Q: What chemical problem does this site pose?

A: The target, a cyclase from Oceanospirillum, presents a hydrophobic patch between helices and a strand, bordered by charges of both signs. A nanobody has to cover the patch while accommodating its polar rim. All structures and binding effects here are computed, and none is measured.

Q: The target sequence is: MAMFVVNHKVNDFSTWKLVYDAHQATRNKFGIHDHFVIQSENDPNDVTIIGEGTEQHLRAFLASDELLNAMHSAGVIGEPKVIVGEDCL

The starting nanobody is: QVQLQESGGGLVQPGGSLRLSCAASGLSRTPRELSWYRQAPGKERELVATTNVFFVYTQYADSVKGRFTISRDNAKNTVSLQMNSLKPEDTAVYYCNLGGYRDGEEYEYWGQGTQVTVSS

This is the structural model for those sequences.
């Protein structure tokens, strides 16, 4: 199991969140489990998602047409940043 | 008619550098992931580096971390691998791979490979 952090901007958080929540079944199918969804204090449309999955599952999910289509529908702007690693606590 | 053309392989001394490049043509589907694999004689093919075309997400094999850098140019449909501080154990045929997933099925394309030899 690895931890992941995804950061991206969105056009509108409320619209994005509806699509994100509707996509939960697809995330579960890929073995991806979110723990936190965070809005930046300085920009409510700067969104960070933290969760876990295996590196293999995350790689397959990030390379799926399903995720790309969902992110476009949700109004994600630019290229999302992803960090994958271990929990060192 | 998808064609992948690797270039930049060759013979180099230990500690040297090479830059591999892969250009794709004939794509009817935008790849989601760009990767370099390698296969040394008598060994299985292994992932060296991978990068996503949409997400800022890059992975490296432990054996190459800090020495190799993958990069992409989406406008030119190219992926490159900068290989620094080369070691004899990096000797292999290096393959370009483009791929993704659609409707639960993996799709991918492979290049023909380019030889990298690190030797005194």
């Amino acid at each position: 199991m690895a931890m992941f952090v995804v950061n991206h901007k969105v056009n509108d958080f409320s619209t994005w969140k509806l699509v994100y929540d509707a996509h939960q079944a697809t995330r579960n199918k890929f073995g991806i489990h979110d723990h936190f969804v965070i809005q930046s204090e300085n920009d409510p449309n700067d969104v960070t998602i933290i969760g876990e999955g295996t590196e293999q599952h995350l790689r397959a999910f990030l390379a799926s047409d399903e995720l790309l289509n969902a992110m476009h529908s949700a109004g994600v702007i630019g290229e999302p940043k992803v960090i994958v690693g271990e929990d060192c606590l | 008619q998808v064609q992948l053309q690797e270039s930049g392989g060759g013979l180099v001394q230990p500690g040297g550098s090479l830059r591999l490049s892969c250009a794709a043509s004939g794509l009817s589907r935008t790849p989601r992931e760009l990767s370099w694999y390698r296969q040394a004689p008598g060994k299985e093919r292994e992932l060296v580096a991978t990068t996503n075309v949409f997400f800022v997400y890059t992975q490296y094999a432990d054996s190459v971390k800090g020495r190799f850098t993958i990069s992409r140019d989406n406008a030119k449909n190219t992926v490159s691998l900068q290989m620094n501080s080369l070691k004899p154990e990096d000797t292999a045929v290096y393959y370009c791979n483009l791929g993704g997933y659609r409707d639960g099925e993996e799709y991918e394309y492979w290049g023909q490979g380019t030889q990298v030899t690190v030797s005194s």

Numbering runs sequentially along each chain, not by an antibody scheme, and each step mutates the parent, the best design so far. In the nanobody's CDR3, Arg102 rests against target Asp65. Does R102K reduce predicted affinity?

A: Yes, it does, and no reliable pose emerges. Lysine keeps the charge, so charge alone seems insufficient here.

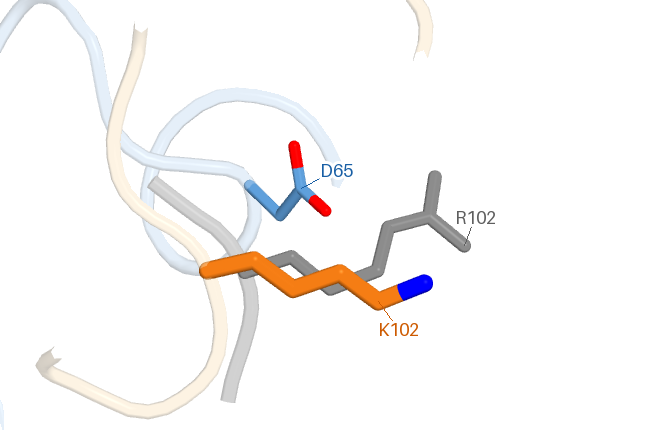
R102K beside target Asp65, with the old side chain gray, the new one orange and target residues blue. Throughout, dashed lines are the polar contacts of just the one model drawn; the description keeps to bonds found in a majority of the models.

Q: Asn52 in CDR2 hydrogen-bonds to the backbone of target Leu62. With N52D, would the modelled binder hold more firmly?

A: No, much less firmly, and its placement becomes uncertain. Aspartate lacks the amide hydrogen-bond donor and probably puts a charge against a backbone carbonyl.

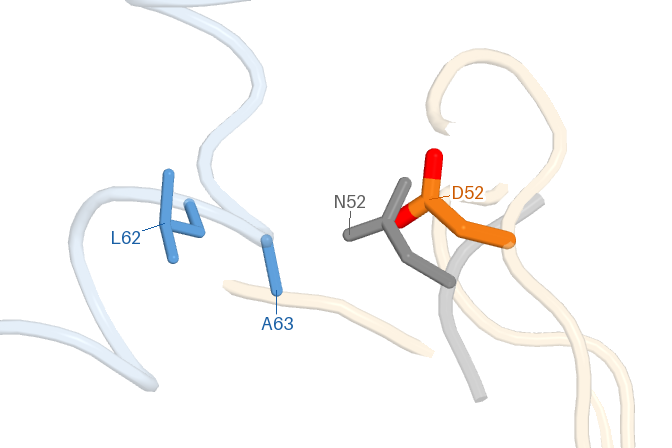
N52D beside target Leu62 and Ala63.

Q: Glu33 in CDR1 forms a salt bridge with target Arg59 and touches Ala63. Binder Tyr57 covers target Leu62, Val82 and Val84, while binder Gly100 grazes target Ala63. Where does E33L+Y57F+G100R land in the predictions?

A: Far below the parent, without a dependable pose. A charge and a hydroxyl go and bulk arrives, but their effects cannot be separated.

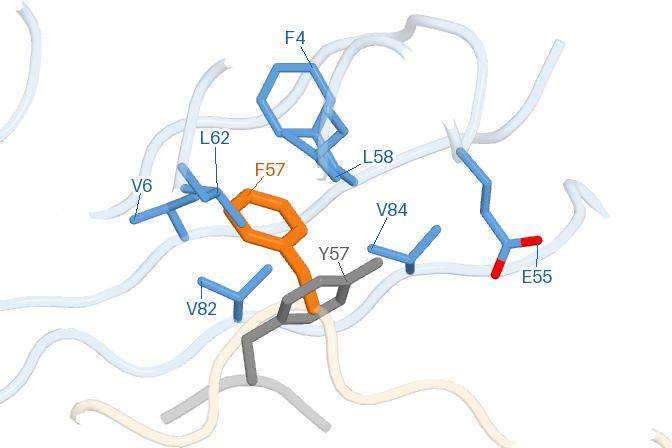
Y57F, laid onto the parent's pose, near target Leu62, Val82 and Val84.

Q: Tyr107 in CDR3 only brushes target Asp65. Which way does Y107G move predicted binding?

A: Sharply downward, with no settled pose. So faint a contact hardly explains this; the ring may support the loop, which glycine would loosen.

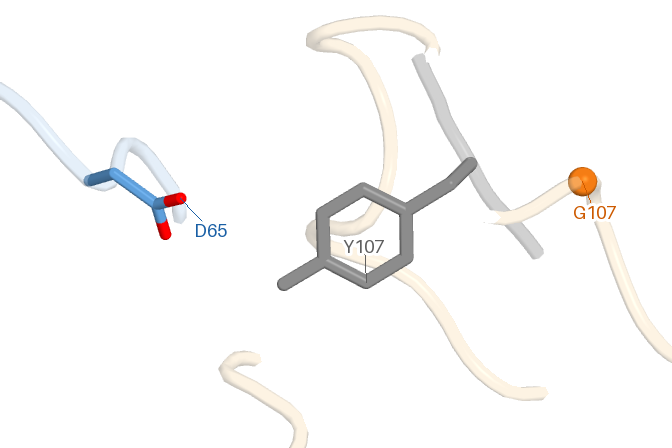
Y107G, laid onto the parent's pose, near target Asp65.

Q: Binder Val56 touches target Glu79 and pairs backbones with Pro80. Binder Tyr101 lies against target Ala60, Ala63 and Ser64, with backbone bonds to Ala63 and Asp65. Add Tyr57 on its hydrophobic patch: does V56T+Y57F+Y101T hurt computed binding?

A: Yes, badly, and the pose is unresolved. Y57F has now appeared in two losing combinations, which is suggestive but does not isolate it.

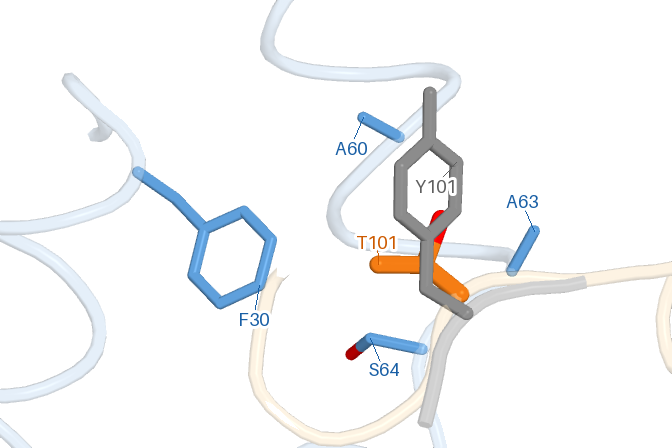
Y101T among target Phe30, Ala60, Ala63 and Ser64.

Q: Binder Glu33 pairs with target Arg59. Does E33Y lower predicted affinity?

A: No, it stays about level. The tyrosine merely skims target Ala63, but the binder's Gln59 gains a hydrogen bond to the target's Arg59, perhaps offsetting the lost salt bridge. The parent stays.

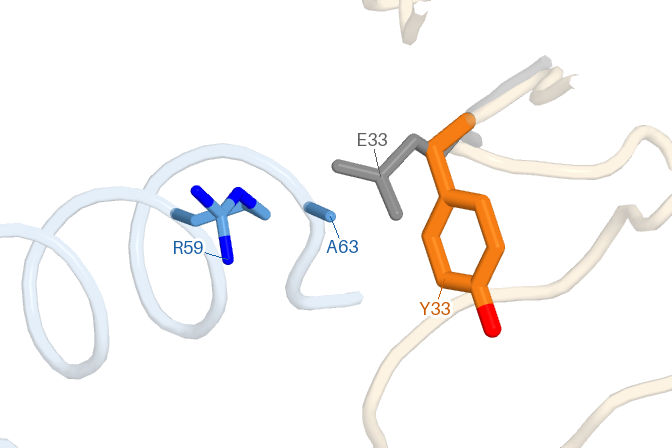
E33Y near target Arg59 and Ala63.

Q: Tyr57 in CDR2 covers target Leu62, Val82 and Val84. Would Y57L give a firmer modelled hold?

A: No, a far weaker one, with no trustworthy pose. Leucine is hydrophobic but may lack the reach and flat face this patch suits.

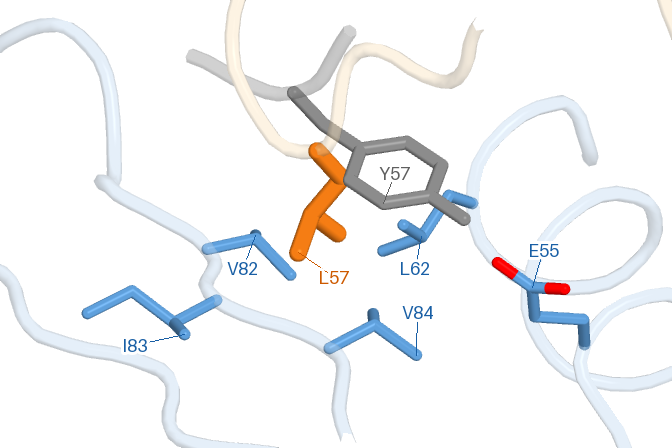
Y57L, laid onto the parent's pose, near target Leu62, Val82 and Val84.

Q: Binder Tyr101 lines target Ala60, Ala63 and Ser64. Where does Y101F rank?

A: On par with the parent in predicted binding, so it is not kept. Side-chain contacts and backbone bonds persist, suggesting the hydroxyl adds little.

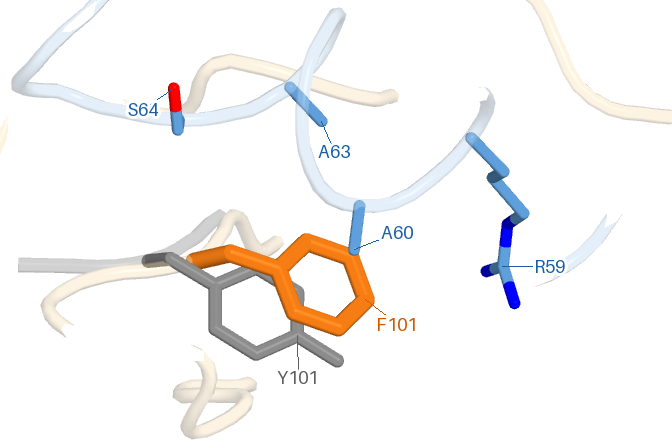
Y101F beside target Ala60, Ala63 and Ser64.

Q: Ser35 in CDR1 just reaches target Arg59. In which direction does S35N shift computed binding?

A: Neither, and the parent stands. Asparagine hydrogen-bonds to that arginine, but this may only replace a bond to water.

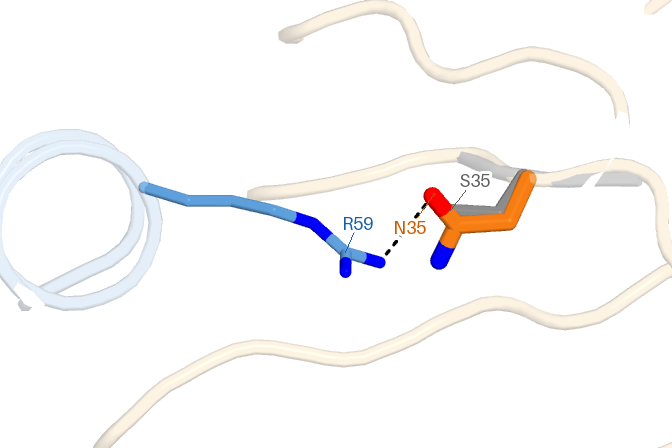
S35N beside target Arg59.

Q: Binder Phe55 nestles among target Leu62, Leu67, Met71, Pro80 and Val82. With binder Glu33 at target Arg59 and binder Tyr101 along the helix, does E33S+F55Y+Y101I harm predicted binding?

A: Yes, severely, leaving the pose in doubt. Burying a hydroxyl at position 55 could be costly, though any of the three may contribute.

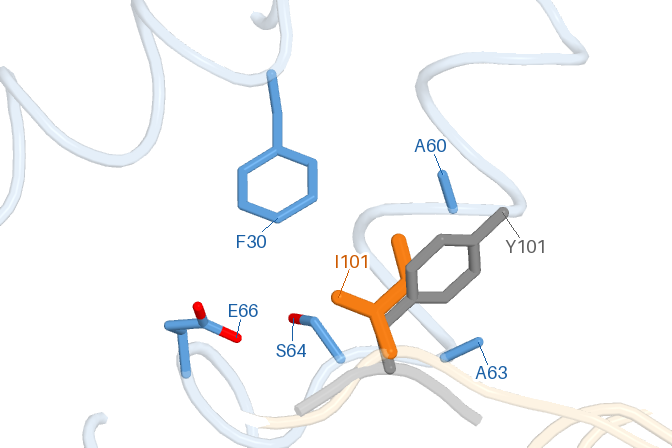
Y101I among target Phe30, Ala60, Ala63, Ser64 and Glu66.

Q: Phe54 in CDR2 leans on target Leu68, Met71 and Pro80. Does F54N reduce expected affinity?

A: Yes, and no convincing pose remains. A small amide probably covers this nonpolar surface less well than a ring.

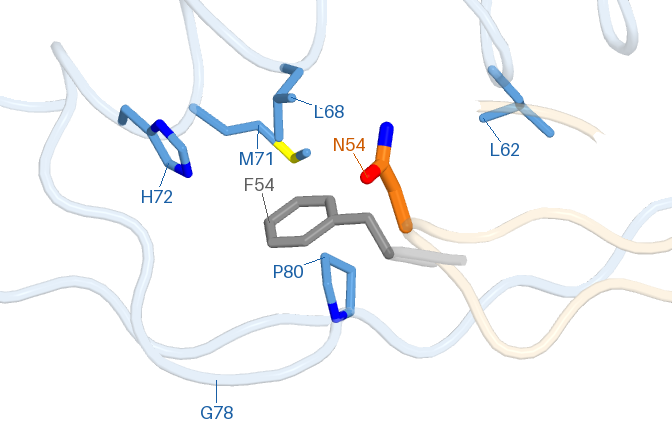
F54N near target Leu68, Met71 and Pro80.

Q: Binder Phe55 fills the hollow around target Leu62, Leu67 and Met71. Would F55W grip more firmly in the model?

A: No, less firmly, and it finds no clear placement. Tryptophan may be too large for the hollow.

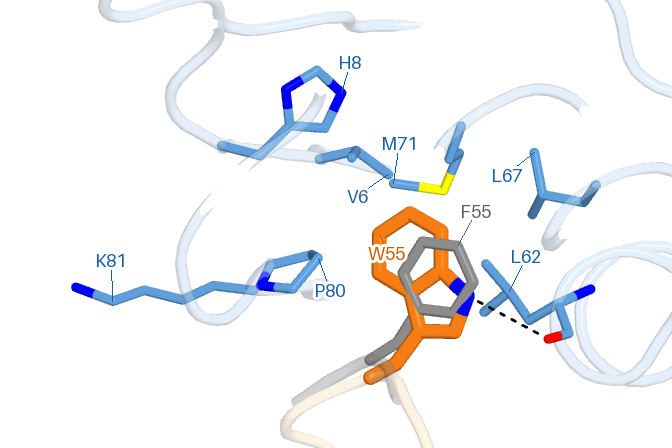
F55W among target Leu62, Leu67, Met71 and Pro80.

Q: Back at binder Tyr57, over target Leu62, Val82 and Val84, where does Y57V land?

A: Far below the parent in predicted binding, again without a reliable pose. As with leucine, a shorter aliphatic group seems unable to replace the ring.

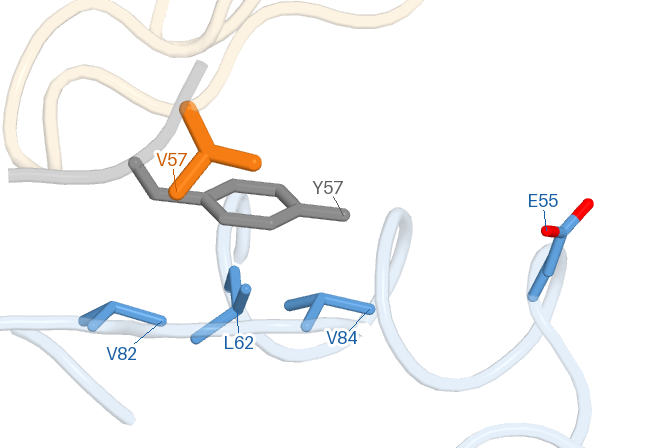
Y57V near target Leu62, Val82 and Val84.

Q: Gly99 in CDR3 has no lasting target contact. Which way does G99F take computed binding?

A: Strongly upward, making this the new parent. The ring settles against target Arg59, Ala60 and Ala63, probably filling an empty space. Binder Glu108 gains a salt bridge to target Arg59, and binder Tyr101 reaches target Phe30 and Glu66, while the side chains of binder Glu33 and Tyr101 leave target Ala63.

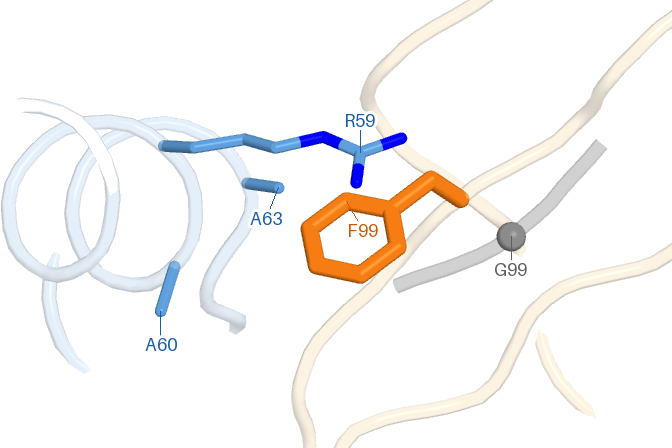
G99F against target Arg59, Ala60 and Ala63.

Q: In this parent, Tyr57 covers target Val82 and Val84, Asn97 grazes target Arg59, and Arg102 forms a salt bridge with target Asp65. Does Y57P+N97D+R102Y hurt predicted binding?

A: Yes, greatly, and the pose is indeterminate. Proline removes the ring and may distort CDR2, but the other mutations could share the blame.

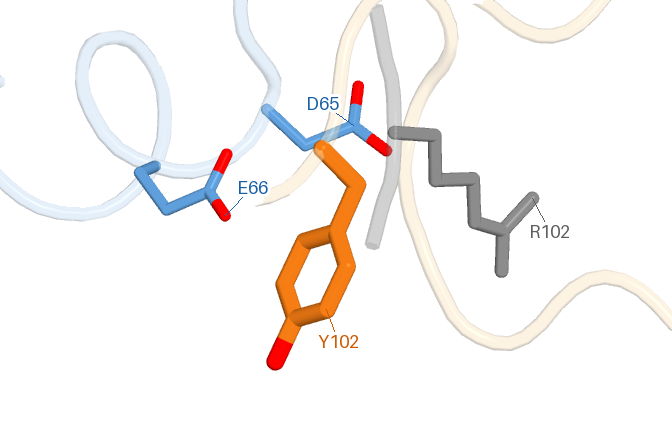
R102Y near target Asp65 and Glu66.

Q: Binder Val56 touches target Glu79 and Lys81, binder Tyr101 spans target Phe30, Ala60, Ser64 and Glu66, and binder Arg102 pairs with target Asp65. Does V56T+Y101F+R102T lower modelled affinity?

A: No, it is about unchanged, and the parent remains. Phe101 loses target Glu66, but the backbone bonds survive. Thr56 hydrogen-bonds to target Glu79 and Thr102 to target Asp65, possibly compensating for the salt bridge.

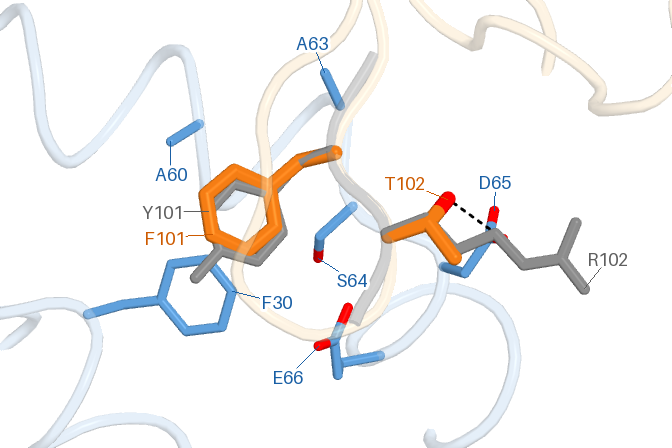
Y101F and R102T near target Phe30, Ser64, Asp65 and Glu66.

Q: Binder Phe54 still meets target Leu68, Met71 and Pro80. Would F54H hold more firmly?

A: Yes, the predicted hold is firmer, and it is carried forward. Histidine keeps only target Leu68, and binder Asp103 loses a backbone bond to target Glu66, so contacts do not explain the gain. Unlike asparagine, histidine retains a ring, which may matter.

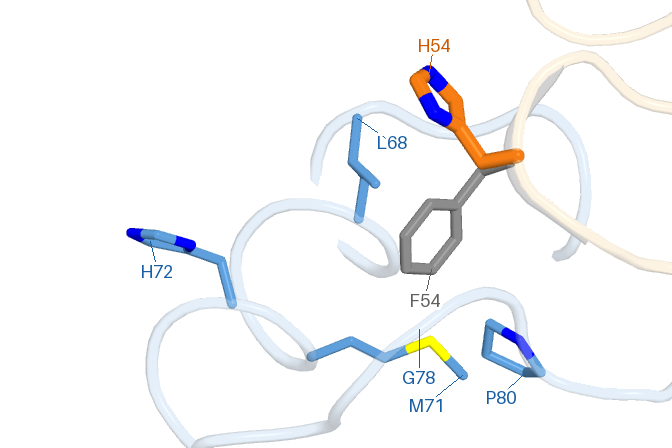
F54H near target Leu68, Met71 and Pro80.

Q: Binder Ser28 has no steady contact, binder Val53 brushes target Glu79, and binder Tyr101 spans target Phe30, Ala60, Ser64 and Glu66. Where does S28T+V53S+Y101V land?

A: Above the parent in predicted binding, so all three are kept. Thr28 and Ser53 add no contacts. Val101 gives up target Glu66 but retains the rest, backbone bonds included, and binder Gly104 gains a backbone bond to that glutamate. The loop may sit better, though no single mutation can be credited.

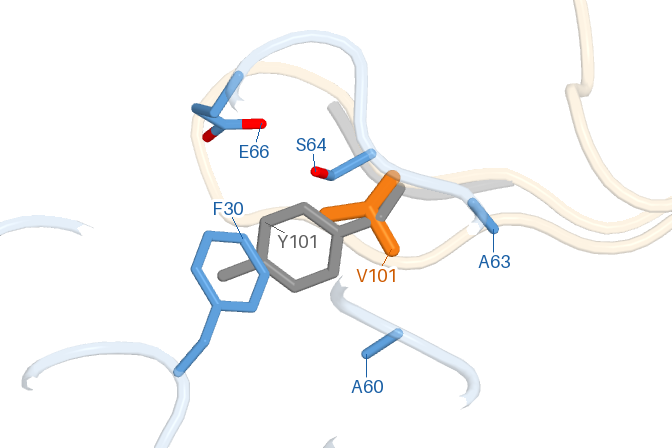
Y101V among target Phe30, Ala60, Ser64 and Glu66.

Q: Arg32 in CDR1 forms a salt bridge with target Asp65 and touches Ala63 and Leu68. Binder His54 meets target Leu68, and binder Val101 meets target Phe30, Ala60 and Ser64. Which way does R32Y+H54F+V101T move computed binding?

A: Steeply downward. Phe54 regains target Met71 and Pro80, and Thr101 hydrogen-bonds to the backbone of target Ala60. But Tyr32 only skims target Ala63, neither it nor binder Arg102 bridges to target Asp65, and binder Gln59 loses its bond to target Val84. Leaving that aspartate without a countercharge is a plausible cause, though not isolated.

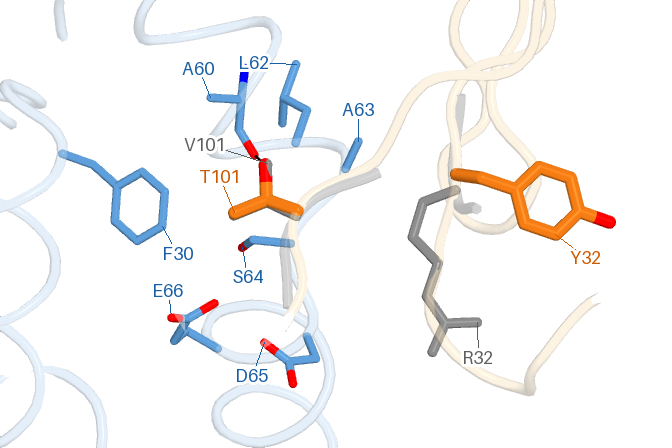
V101T and R32Y near target Ala60, Ala63, Ser64 and Asp65.

Q: Which design is best overall?

A: The one carrying S28T+V53S+F54H+G99F+Y101V, predicted to bind far better than the start, with a confidently modelled interface: QVQLQESGGGLVQPGGSLRLSCAASGLTRTPRELSWYRQAPGKERELVATTNSHFVYTQYADSVKGRFTISRDNAKNTVSLQMNSLKPEDTAVYYCNLFGVRDGEEYEYWGQGTQVTVSS

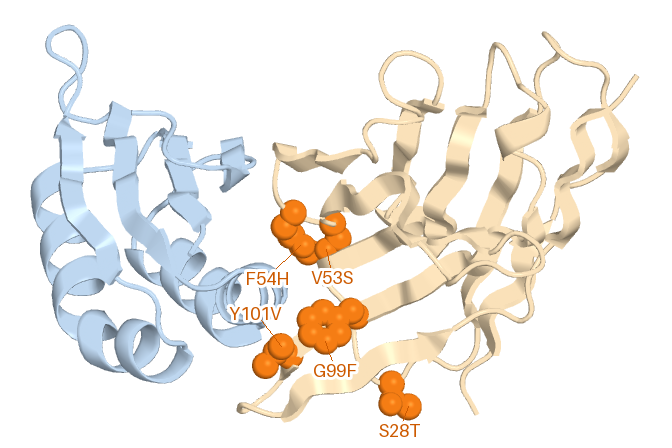
The final complex, with the target pale blue, the binder pale orange and side chains that differ from the start as orange spheres.

Q: What does this target want from a binder?

A: The predictions favor well-fitted rings on the binder: Phe55 in the hydrophobic hollow, Tyr57 over target Val82 and Val84, and Phe99 against target Arg59, Ala60 and Ala63. At binder position 54 they prefer histidine. Binder positions 56 and 101 supply backbone hydrogen bonds and tolerate some side-chain variation, while the amide of binder Asn52 bonds to the backbone of target Leu62.

Around the rim, the favored design matches charges: binder Arg32 and Arg102 with target Asp65, binder Glu33 and Glu108 with target Arg59, and framework Arg72 with target Glu79. Some of these pairs appear replaceable by hydrogen bonds. The predictions argue against the binder having aspartate at 52, asparagine at 54, tryptophan at 55, aliphatic residues at 57, lysine at 102 or glycine at 107 and, more tentatively, against leaving target Asp65 without a positive partner.